Nanobody edits against the ribosomal silencing factor RsfS

Target, RsfS from an Omnitrophica bacterium: MLPKKIATTIRELAEDKKAEDVLILDVKKQSSFAHYFIITHGNTERHVTAIAENIASEMKKKGEPAWQVEGLRESKWVLLDFGSVVVHVFLKDIREFYALERLWGDAKRI

Starting nanobody: QVQLVESGGGLVQAGGSLRLSCAASGRTISIAIMGWFRQAQGKEREFVATILASNGKLYYTNSVKGRFTISRDDATNTVYLQMNSLKPEDTAIYYCAANSVPSSRDPRSESEYKYWGQGTQVTVSS

Computed backbone of the complex, before any changes:
Amino acid sequence: MLPKKIATTIRELAEDKKAEDVLILDVKKQSSFAHYFIITHGNTERHVTAIAENIASEMKKKGEPAWQVEGLRESKWVLLDFGSVVVHVFLKDIREFYALERLWGDAKRI
Amino acid sequence: QVQLVESGGGLVQAGGSLRLSCAASGRTISIAIMGWFRQAQGKEREFVATILASNGKLYYTNSVKGRFTISRDDATNTVYLQMNSLKPEDTAIYYCAANSVPSSRDPRSESEYKYWGQGTQVTVSS
């Protein structure tokens, strides 16, 4: 799949599990590794788990398995690395504290 | 999947300065925190300083405030610790530490750091 199609598909999968404030950043100009970052949150650890597991399992069914997954055990900040697309699923207060989207503030939002 | 390499340690007289560097390599797409811990002989490892990558917030242990400065070069994934007005009690092995996905809002806690360097010795003579 093309990177943008991967990113928009992941947004839909996150929304299917009621992920909040789903943000896609176009980072092609800022990153040597990825084309898109996706940032979203859930309200509880269990909600974060549900979002992250749905993305991982459904993308695997579509032939795009994650290269690696970090933080799923604790489900306070989960990173799903799809190579060209990197997904961050946060617990809400962890998202607010680290404010990862400020690091990429010059990136185009889509 | 992140490797950390410290440099810049050595022997210095009290009142002197050293600059430590820590270079991160590997797949460094999301390093959220990077910082420094130190361990003096016979003591537990203690927090020194950290920087949050995304918002630039700086944290220091009280004994180094005003003397040590942490900074980061995002282009090279390198963190620096400028140590001025060094004292014999600053003698320790200094470790660089980092994490991609910390799980709490307490960046001073050793348990928030997944990746560790091998350490570099700093010795301050009187």

The site combines a strand surface, where the target's Trp77, Leu79 and Val86 lie near acidic Glu70 and Asp81, with a helical patch bearing Ile94, Phe97, Tyr98 and Leu103. The binder's CDR1 loop mainly meets the strands, CDR2 meets the helical patch, and CDR3 spans both. Numbering is sequential along each chain, with no antibody scheme. All structures and binding effects come from evaluating computed models, and none is measured.

1. Should I expect P102K/S103T to leave binding intact, or change it? Prediction: Change it, much for the worse. In the starting CDR3, Pro102 rests against the target's Trp77 and Tyr98, and Ser103 against its Lys76. The variant cannot be placed reliably, so contacts cannot show which edit is responsible.

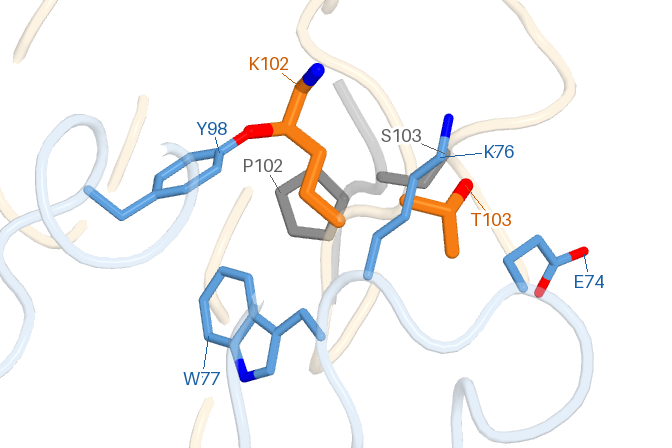
P102K/S103T near the target's Glu74, Lys76, Trp77 and Tyr98, with old side chains gray, new ones orange and target residues blue. The close-ups each come from a single predicted structure, whose polar contacts are dashed; the text goes by what most predictions agree on, which may be fewer bonds.

2. Is A53F/S104W better, worse or the same as the best design so far? Prediction: Far worse. CDR2's Ala53 grazes the target's Leu103, and the backbone of CDR3's Ser104 hydrogen-bonds to its Tyr98. With two large rings added, no dependable binding arrangement emerges. Crowding by either is possible.

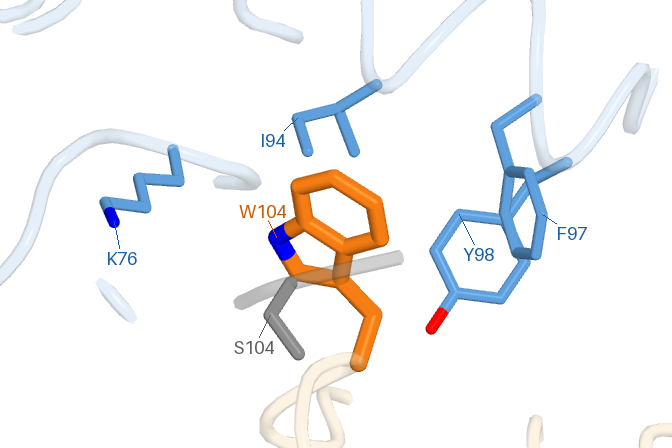
S104W near the target's Lys76, Ile94, Phe97 and Tyr98.

3. What's S100R/S103P likely to do to binding? Prediction: Likely diminish it greatly. CDR3's Ser100 only brushes the target's Glu70 and Trp77, while Ser103 meets its Lys76. The variant's placement is uncertain. Arginine may need too much room, or proline may constrain the loop.

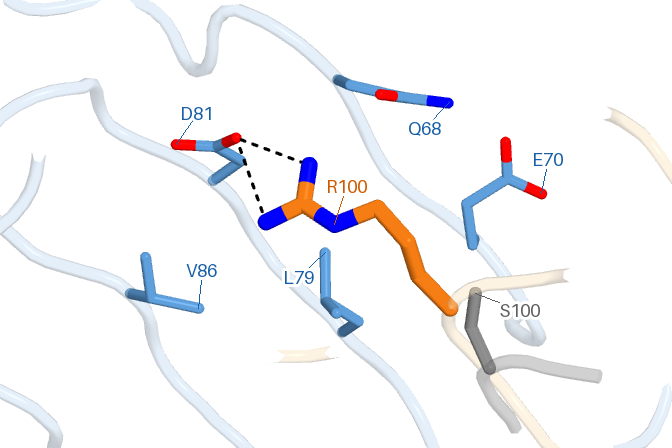
S100R near the target's Glu70, Leu79 and Asp81.

4. Does V101T/S104E weaken binding? Prediction: No, binding looks unaffected. In CDR3, threonine keeps valine's branched shape and its contacts with the target's Trp77 and Leu79, but loses Glu70. The binder's Glu104 trades a backbone hydrogen bond to the target's Tyr98 for a salt bridge to Lys76. Gains and losses may cancel, and the starting design stays.

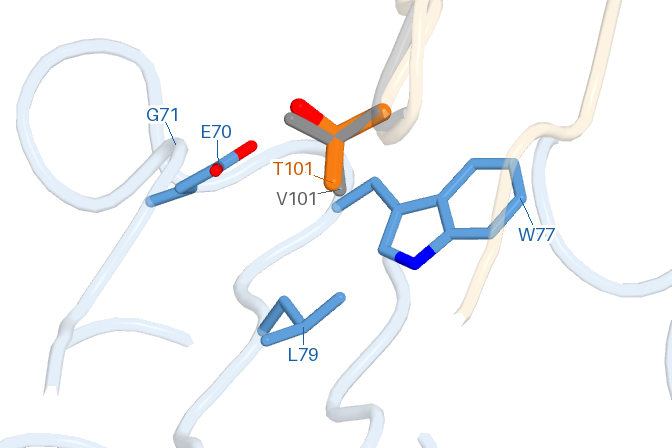
V101T near the target's Glu70, Trp77 and Leu79.

5. Should I expect R27I to preserve binding, or change it? Prediction: Change it, sharply for the worse. CDR1's Arg27 lies against the target's Trp67, forms a salt bridge with Asp81 and hydrogen-bonds to the Gly83 backbone. Isoleucine can make neither polar link, which plausibly explains why the variant finds no convincing fit.

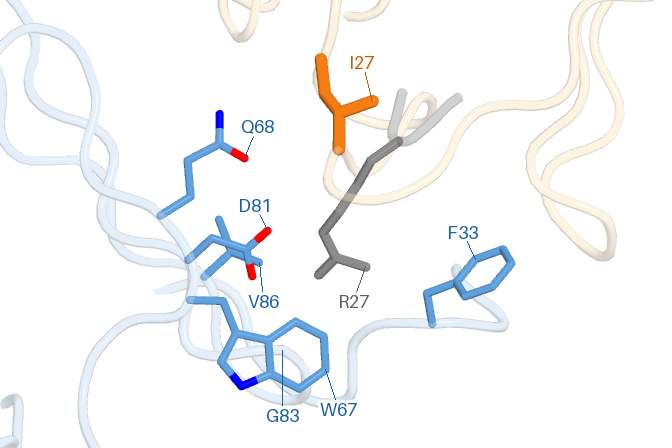
R27I near the target's Trp67, Asp81 and Gly83.

6. Is P102K/R105L better, worse or the same for binding? Prediction: Better. In CDR3, Lys102 gives up proline's contacts with the target's Trp77 and Tyr98 and just reaches Glu74. Leu105 covers the target's Ile94 as well as the Phe97 that arginine met, and a nonpolar side chain should suit this oily patch. CDR1 also resettles, with Ser30 meeting the target's Trp77. Neither edit can be credited alone, and both carry forward.

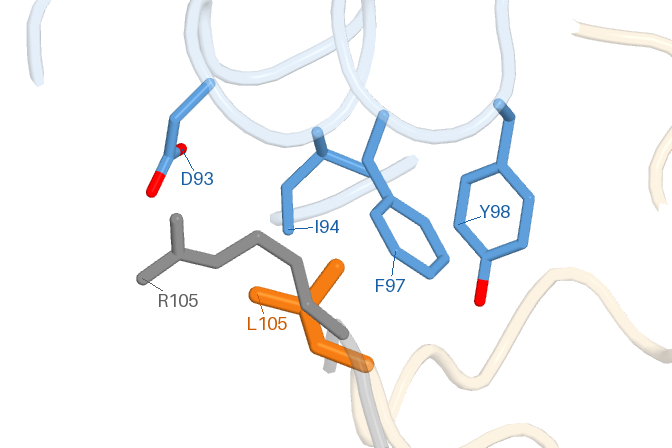
R105L near the target's Ile94, Phe97 and Tyr98.

7. What's S30N/V101L likely to do? Prediction: Likely diminish binding greatly. CDR1's Asn30 keeps serine's contact with the target's Trp77 and adds Leu79. CDR3's Leu101 adds the target's Gly71 and Leu79 to valine's Glu70 and Trp77. The added contacts do not explain the loss, though two larger residues may compete for space.

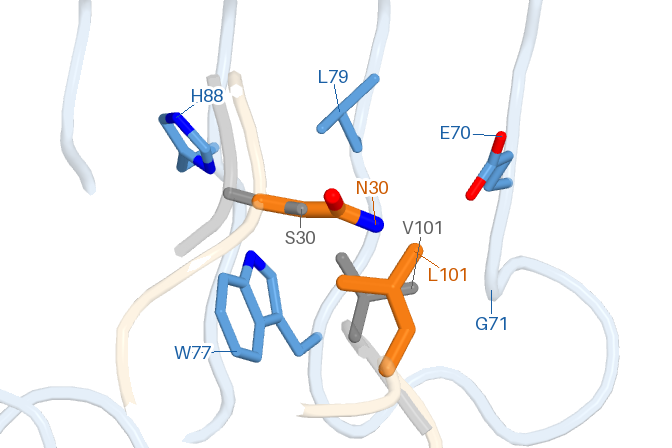
S30N/V101L near the target's Glu70, Gly71, Trp77 and Leu79.

8. Does S100N weaken binding? Prediction: Yes, severely. The binder's Ser100 makes only glancing contact with the target's Trp77, yet asparagine here leaves the complex without a reliable model. A small side chain may be needed to fit the space or to shape CDR3.

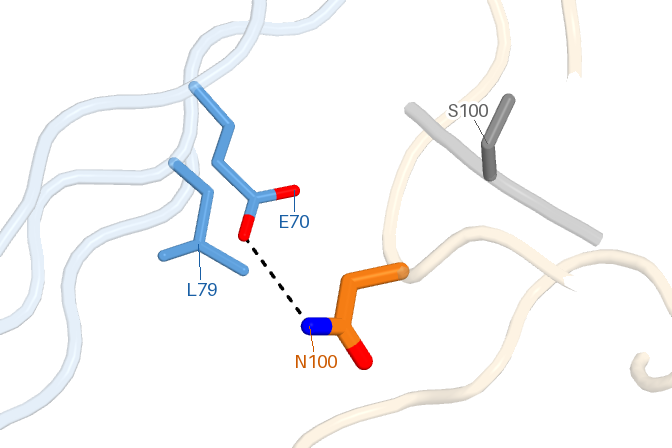
S100N near the target's Glu70 and Leu79.

9. Should I expect G26D/I29Y to leave binding intact, or change it? Prediction: Change it, much for the worse. In CDR1, Gly26 skims the target's Phe33, whereas aspartate holds no lasting contact. Ile29 nestles among the target's Phe33, Leu79, Asp81 and Val86. Tyrosine, perhaps too large for that spot, instead meets the target's Ser31, Phe37 and Trp104, and its backbone loses a hydrogen bond to His88.

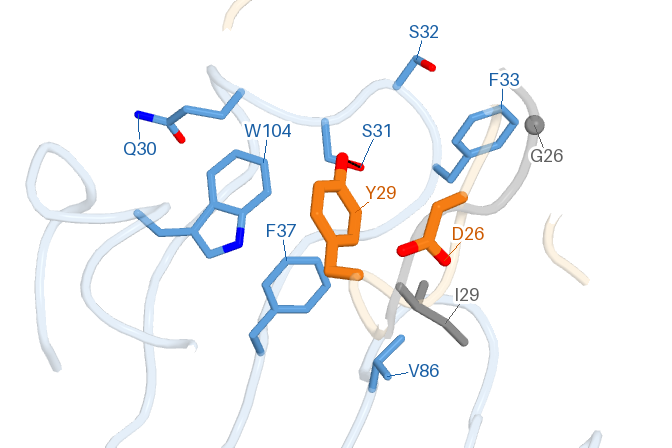
G26D/I29Y near the target's Ser31, Phe33, Phe37, Val86 and Trp104.

10. Is N55S better, worse or the same as the best design so far? Prediction: Better. By now CDR2's Asn55 has only marginal contact with the target's Arg102, and serine has no persistent partner. The contacts offer no explanation, though a smaller residue might let the loop settle more easily. N55S carries forward.

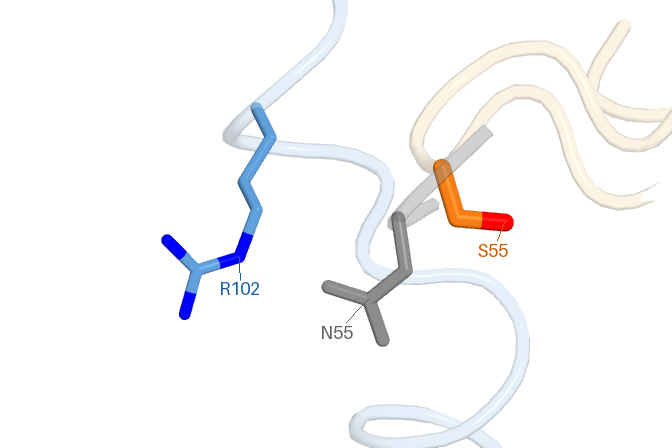
N55S near the target's Arg102.

11. What's V101W/K102P likely to do to binding? Prediction: Likely diminish it greatly. In CDR3, Trp101 adds the target's Leu79 to valine's contacts, and the restored Pro102 regains Trp77 and Tyr98. However, the binder's Ile29 loses its bond to the target's His88, and Ser30 leaves Trp77. The changed CDR3 may displace CDR1.

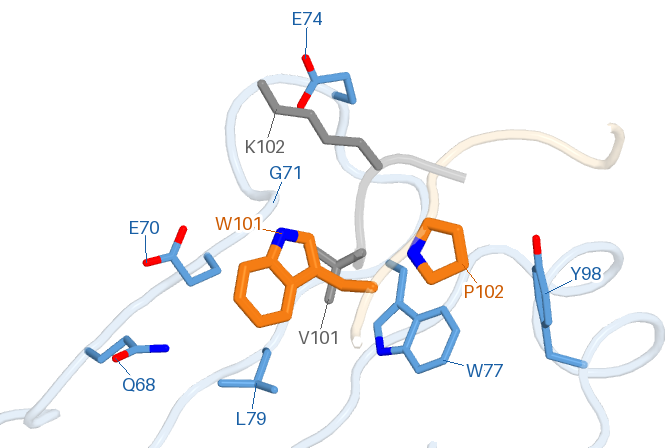
V101W/K102P near the target's Glu70, Trp77, Leu79 and Tyr98.

12. Does I31D/L52V weaken binding? Prediction: Yes, greatly. CDR1's Ile31 lightly touches the target's Leu103, while aspartate finds no stable partner. CDR2's Leu52 sits against the target's Phe97 and Tyr98, but the shorter valine hardly reaches Phe97, and the binder shifts. Both edits remove nonpolar surface that probably suits this patch.

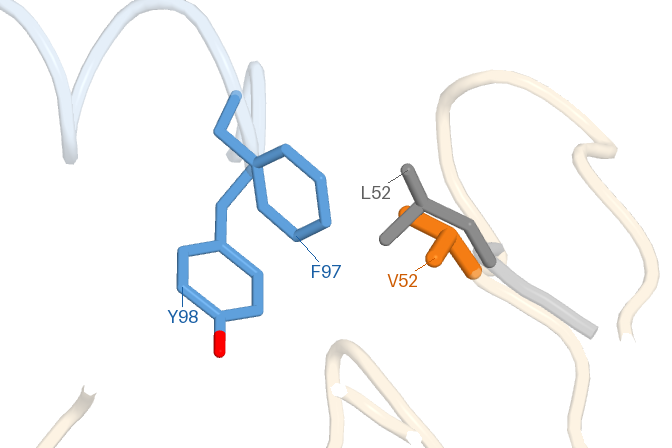
L52V near the target's Phe97 and Tyr98.

13. Should I expect I33L to change binding? Prediction: No, it leaves it about intact. At the end of CDR1, leucine leans on the target's Tyr98 just as isoleucine does, as fits their similar size and chemistry. The binder's Lys102 gains contact with the target's Glu74, while Ser103 loses a hydrogen bond to Tyr98. The best design so far stays.

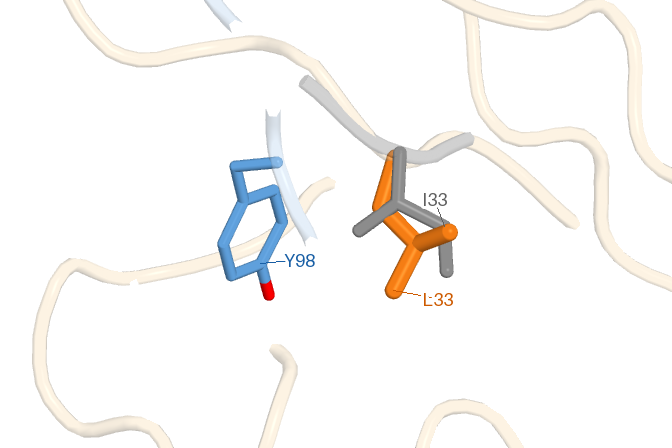
I33L near the target's Tyr98.

14. Is L105A/K114R better, worse or the same for binding? Prediction: Worse. In CDR3, Ala105 still meets the target's Phe97 but no longer reaches Ile94. Arg114 keeps lysine's charge yet loses its salt bridge to the target's Glu70. Either loss could account for the decline.

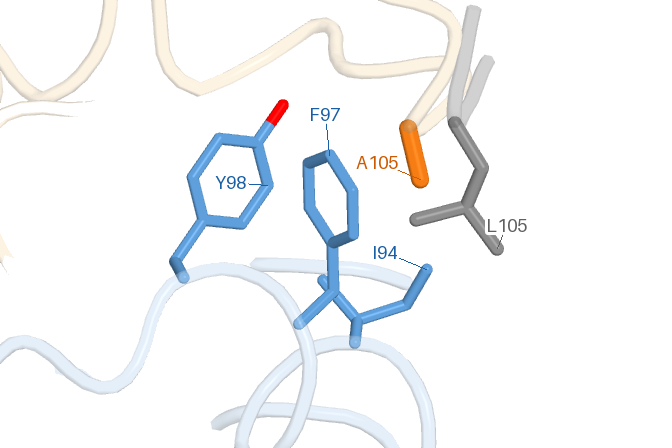
L105A near the target's Ile94, Phe97 and Tyr98.

15. What's S100I/L105I likely to do? Prediction: Likely diminish binding greatly. CDR3 loses both the small Ser100 beside the target's Trp77 and the leucine covering Ile94 and Phe97, and no trustworthy complex results. Given S100N, enlarging position 100 could be enough, so isoleucine at 105 cannot be judged separately.

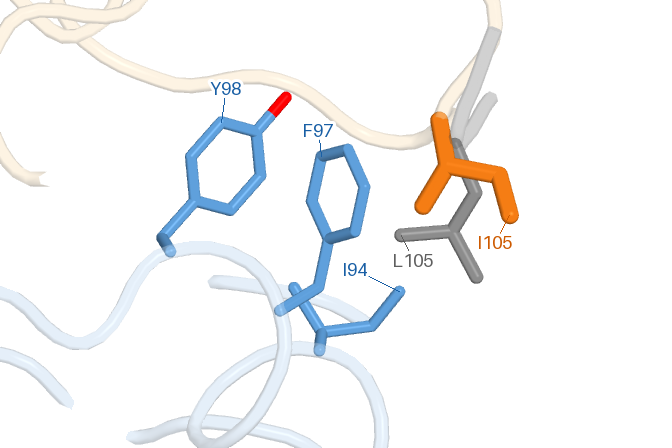
L105I near the target's Ile94, Phe97 and Tyr98.

16. Does S100D/P107W weaken binding? Prediction: Yes, severely. Replacing CDR3's neutral Ser100 with aspartate puts a negative charge near the target's Glu70. The binder's Trp107 meets the target's Phe97, as proline does. Repulsion may contribute, but neutral and positive replacements at 100 also appear in much poorer variants, suggesting that size matters too.

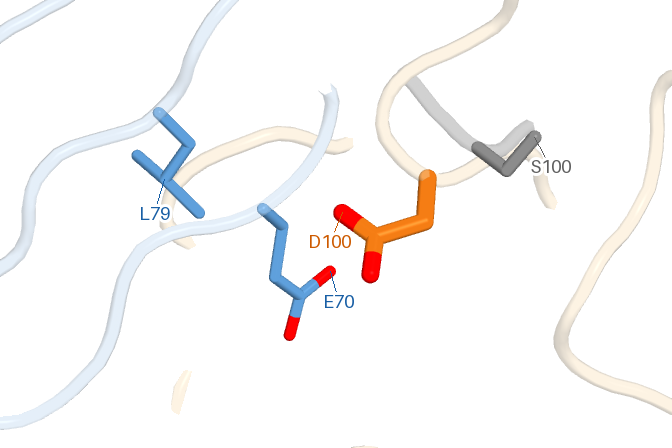
S100D near the target's Glu70 and Leu79.

17. Should I expect I33L/A53F to leave binding intact, or change it? Prediction: Change it, for the better. CDR1's Leu33 loosens isoleucine's contact with the target's Tyr98. CDR2's Phe53 offers the target's Leu103 a broader nonpolar face than alanine, and neighboring Ser54 gains contact with Leu103 and a backbone hydrogen bond to Arg102. Since I33L alone changes little, A53F probably drives the gain, which casts suspicion on S104W in variant 2. Both edits carry forward.

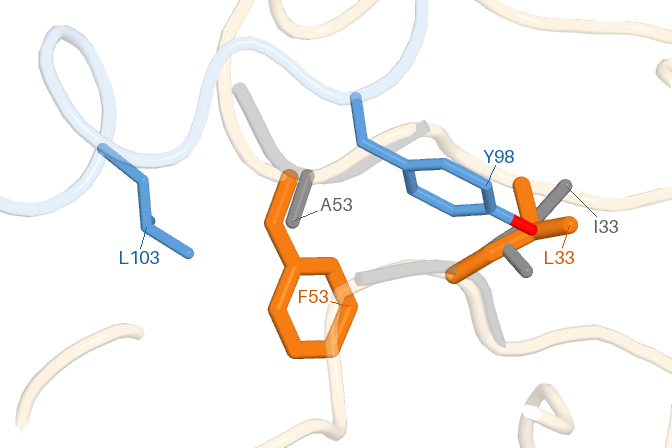
I33L/A53F near the target's Tyr98 and Leu103.

18. Is L33V/V101I better, worse or the same as the best design so far? Prediction: Far worse. CDR1's Leu33 grazes the target's Tyr98, and CDR3's Val101 lies against its Glu70 and Trp77. The variant has no well-defined placement. Every enlargement at 101 has accompanied a large drop, hinting at limited room, though always alongside another edit.

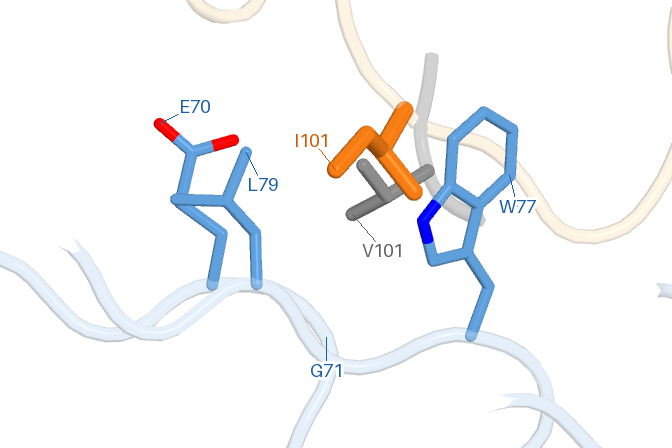
V101I near the target's Glu70, Trp77 and Leu79.

19. What's I29L/S103L likely to do to binding? Prediction: Likely diminish it greatly. CDR1's Leu29 keeps isoleucine's partners and adds the target's Phe33 and a backbone bond to His88. In CDR3, leucine at 103 meets the target's Glu74, whereas serine meets Ile94, and the binder's Asn99 and Leu105 lose the target's Tyr98 and Asp93, respectively. A disturbed CDR3 seems the likelier cause.

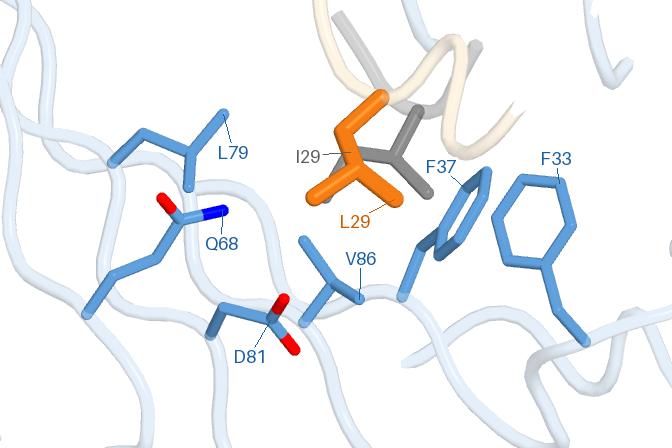
I29L near the target's Phe33, Leu79, Asp81 and Val86.

The best design overall is variant 17, which carries I33L/A53F/N55S/P102K/R105L. It has a confidently modelled interface and is predicted to bind far better than the start.

Final sequence: QVQLVESGGGLVQAGGSLRLSCAASGRTISIALMGWFRQAQGKEREFVATILFSSGKLYYTNSVKGRFTISRDDATNTVYLQMNSLKPEDTAIYYCAANSVKSSLDPRSESEYKYWGQGTQVTVSS

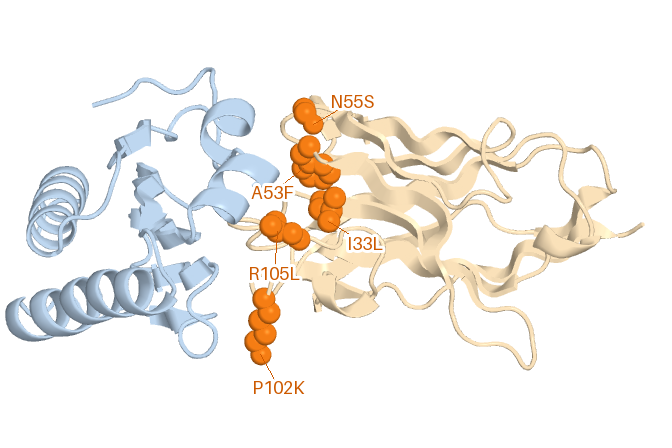
The whole final complex, with the target pale blue, the binder pale orange and side chains that differ from the start as orange spheres.

What does this target want from a binder? On the helical patch, the predictions favor nonpolar coverage: the binder's Leu52 against the target's Phe97 and Tyr98, Phe53 against Leu103, and Leu105 against Ile94 and Phe97. On the strands, they favor compact side chains, with the binder's Ile29 by the target's Leu79 and Val86, and Val101 by Trp77. Positive charges complete the interface, the binder's Arg27 pairing with the target's Asp81, and Lys114 with Glu70.

The predictions also favor serine at binder positions 55 and 100, and argue against removing Arg27, enlarging Ser100 or bringing negative charge near the target's Glu70. Less certainly, because the edits come in pairs, they discourage enlarging the binder's Ile29 or Val101, shortening Leu52 or Leu105, and replacing Ser103.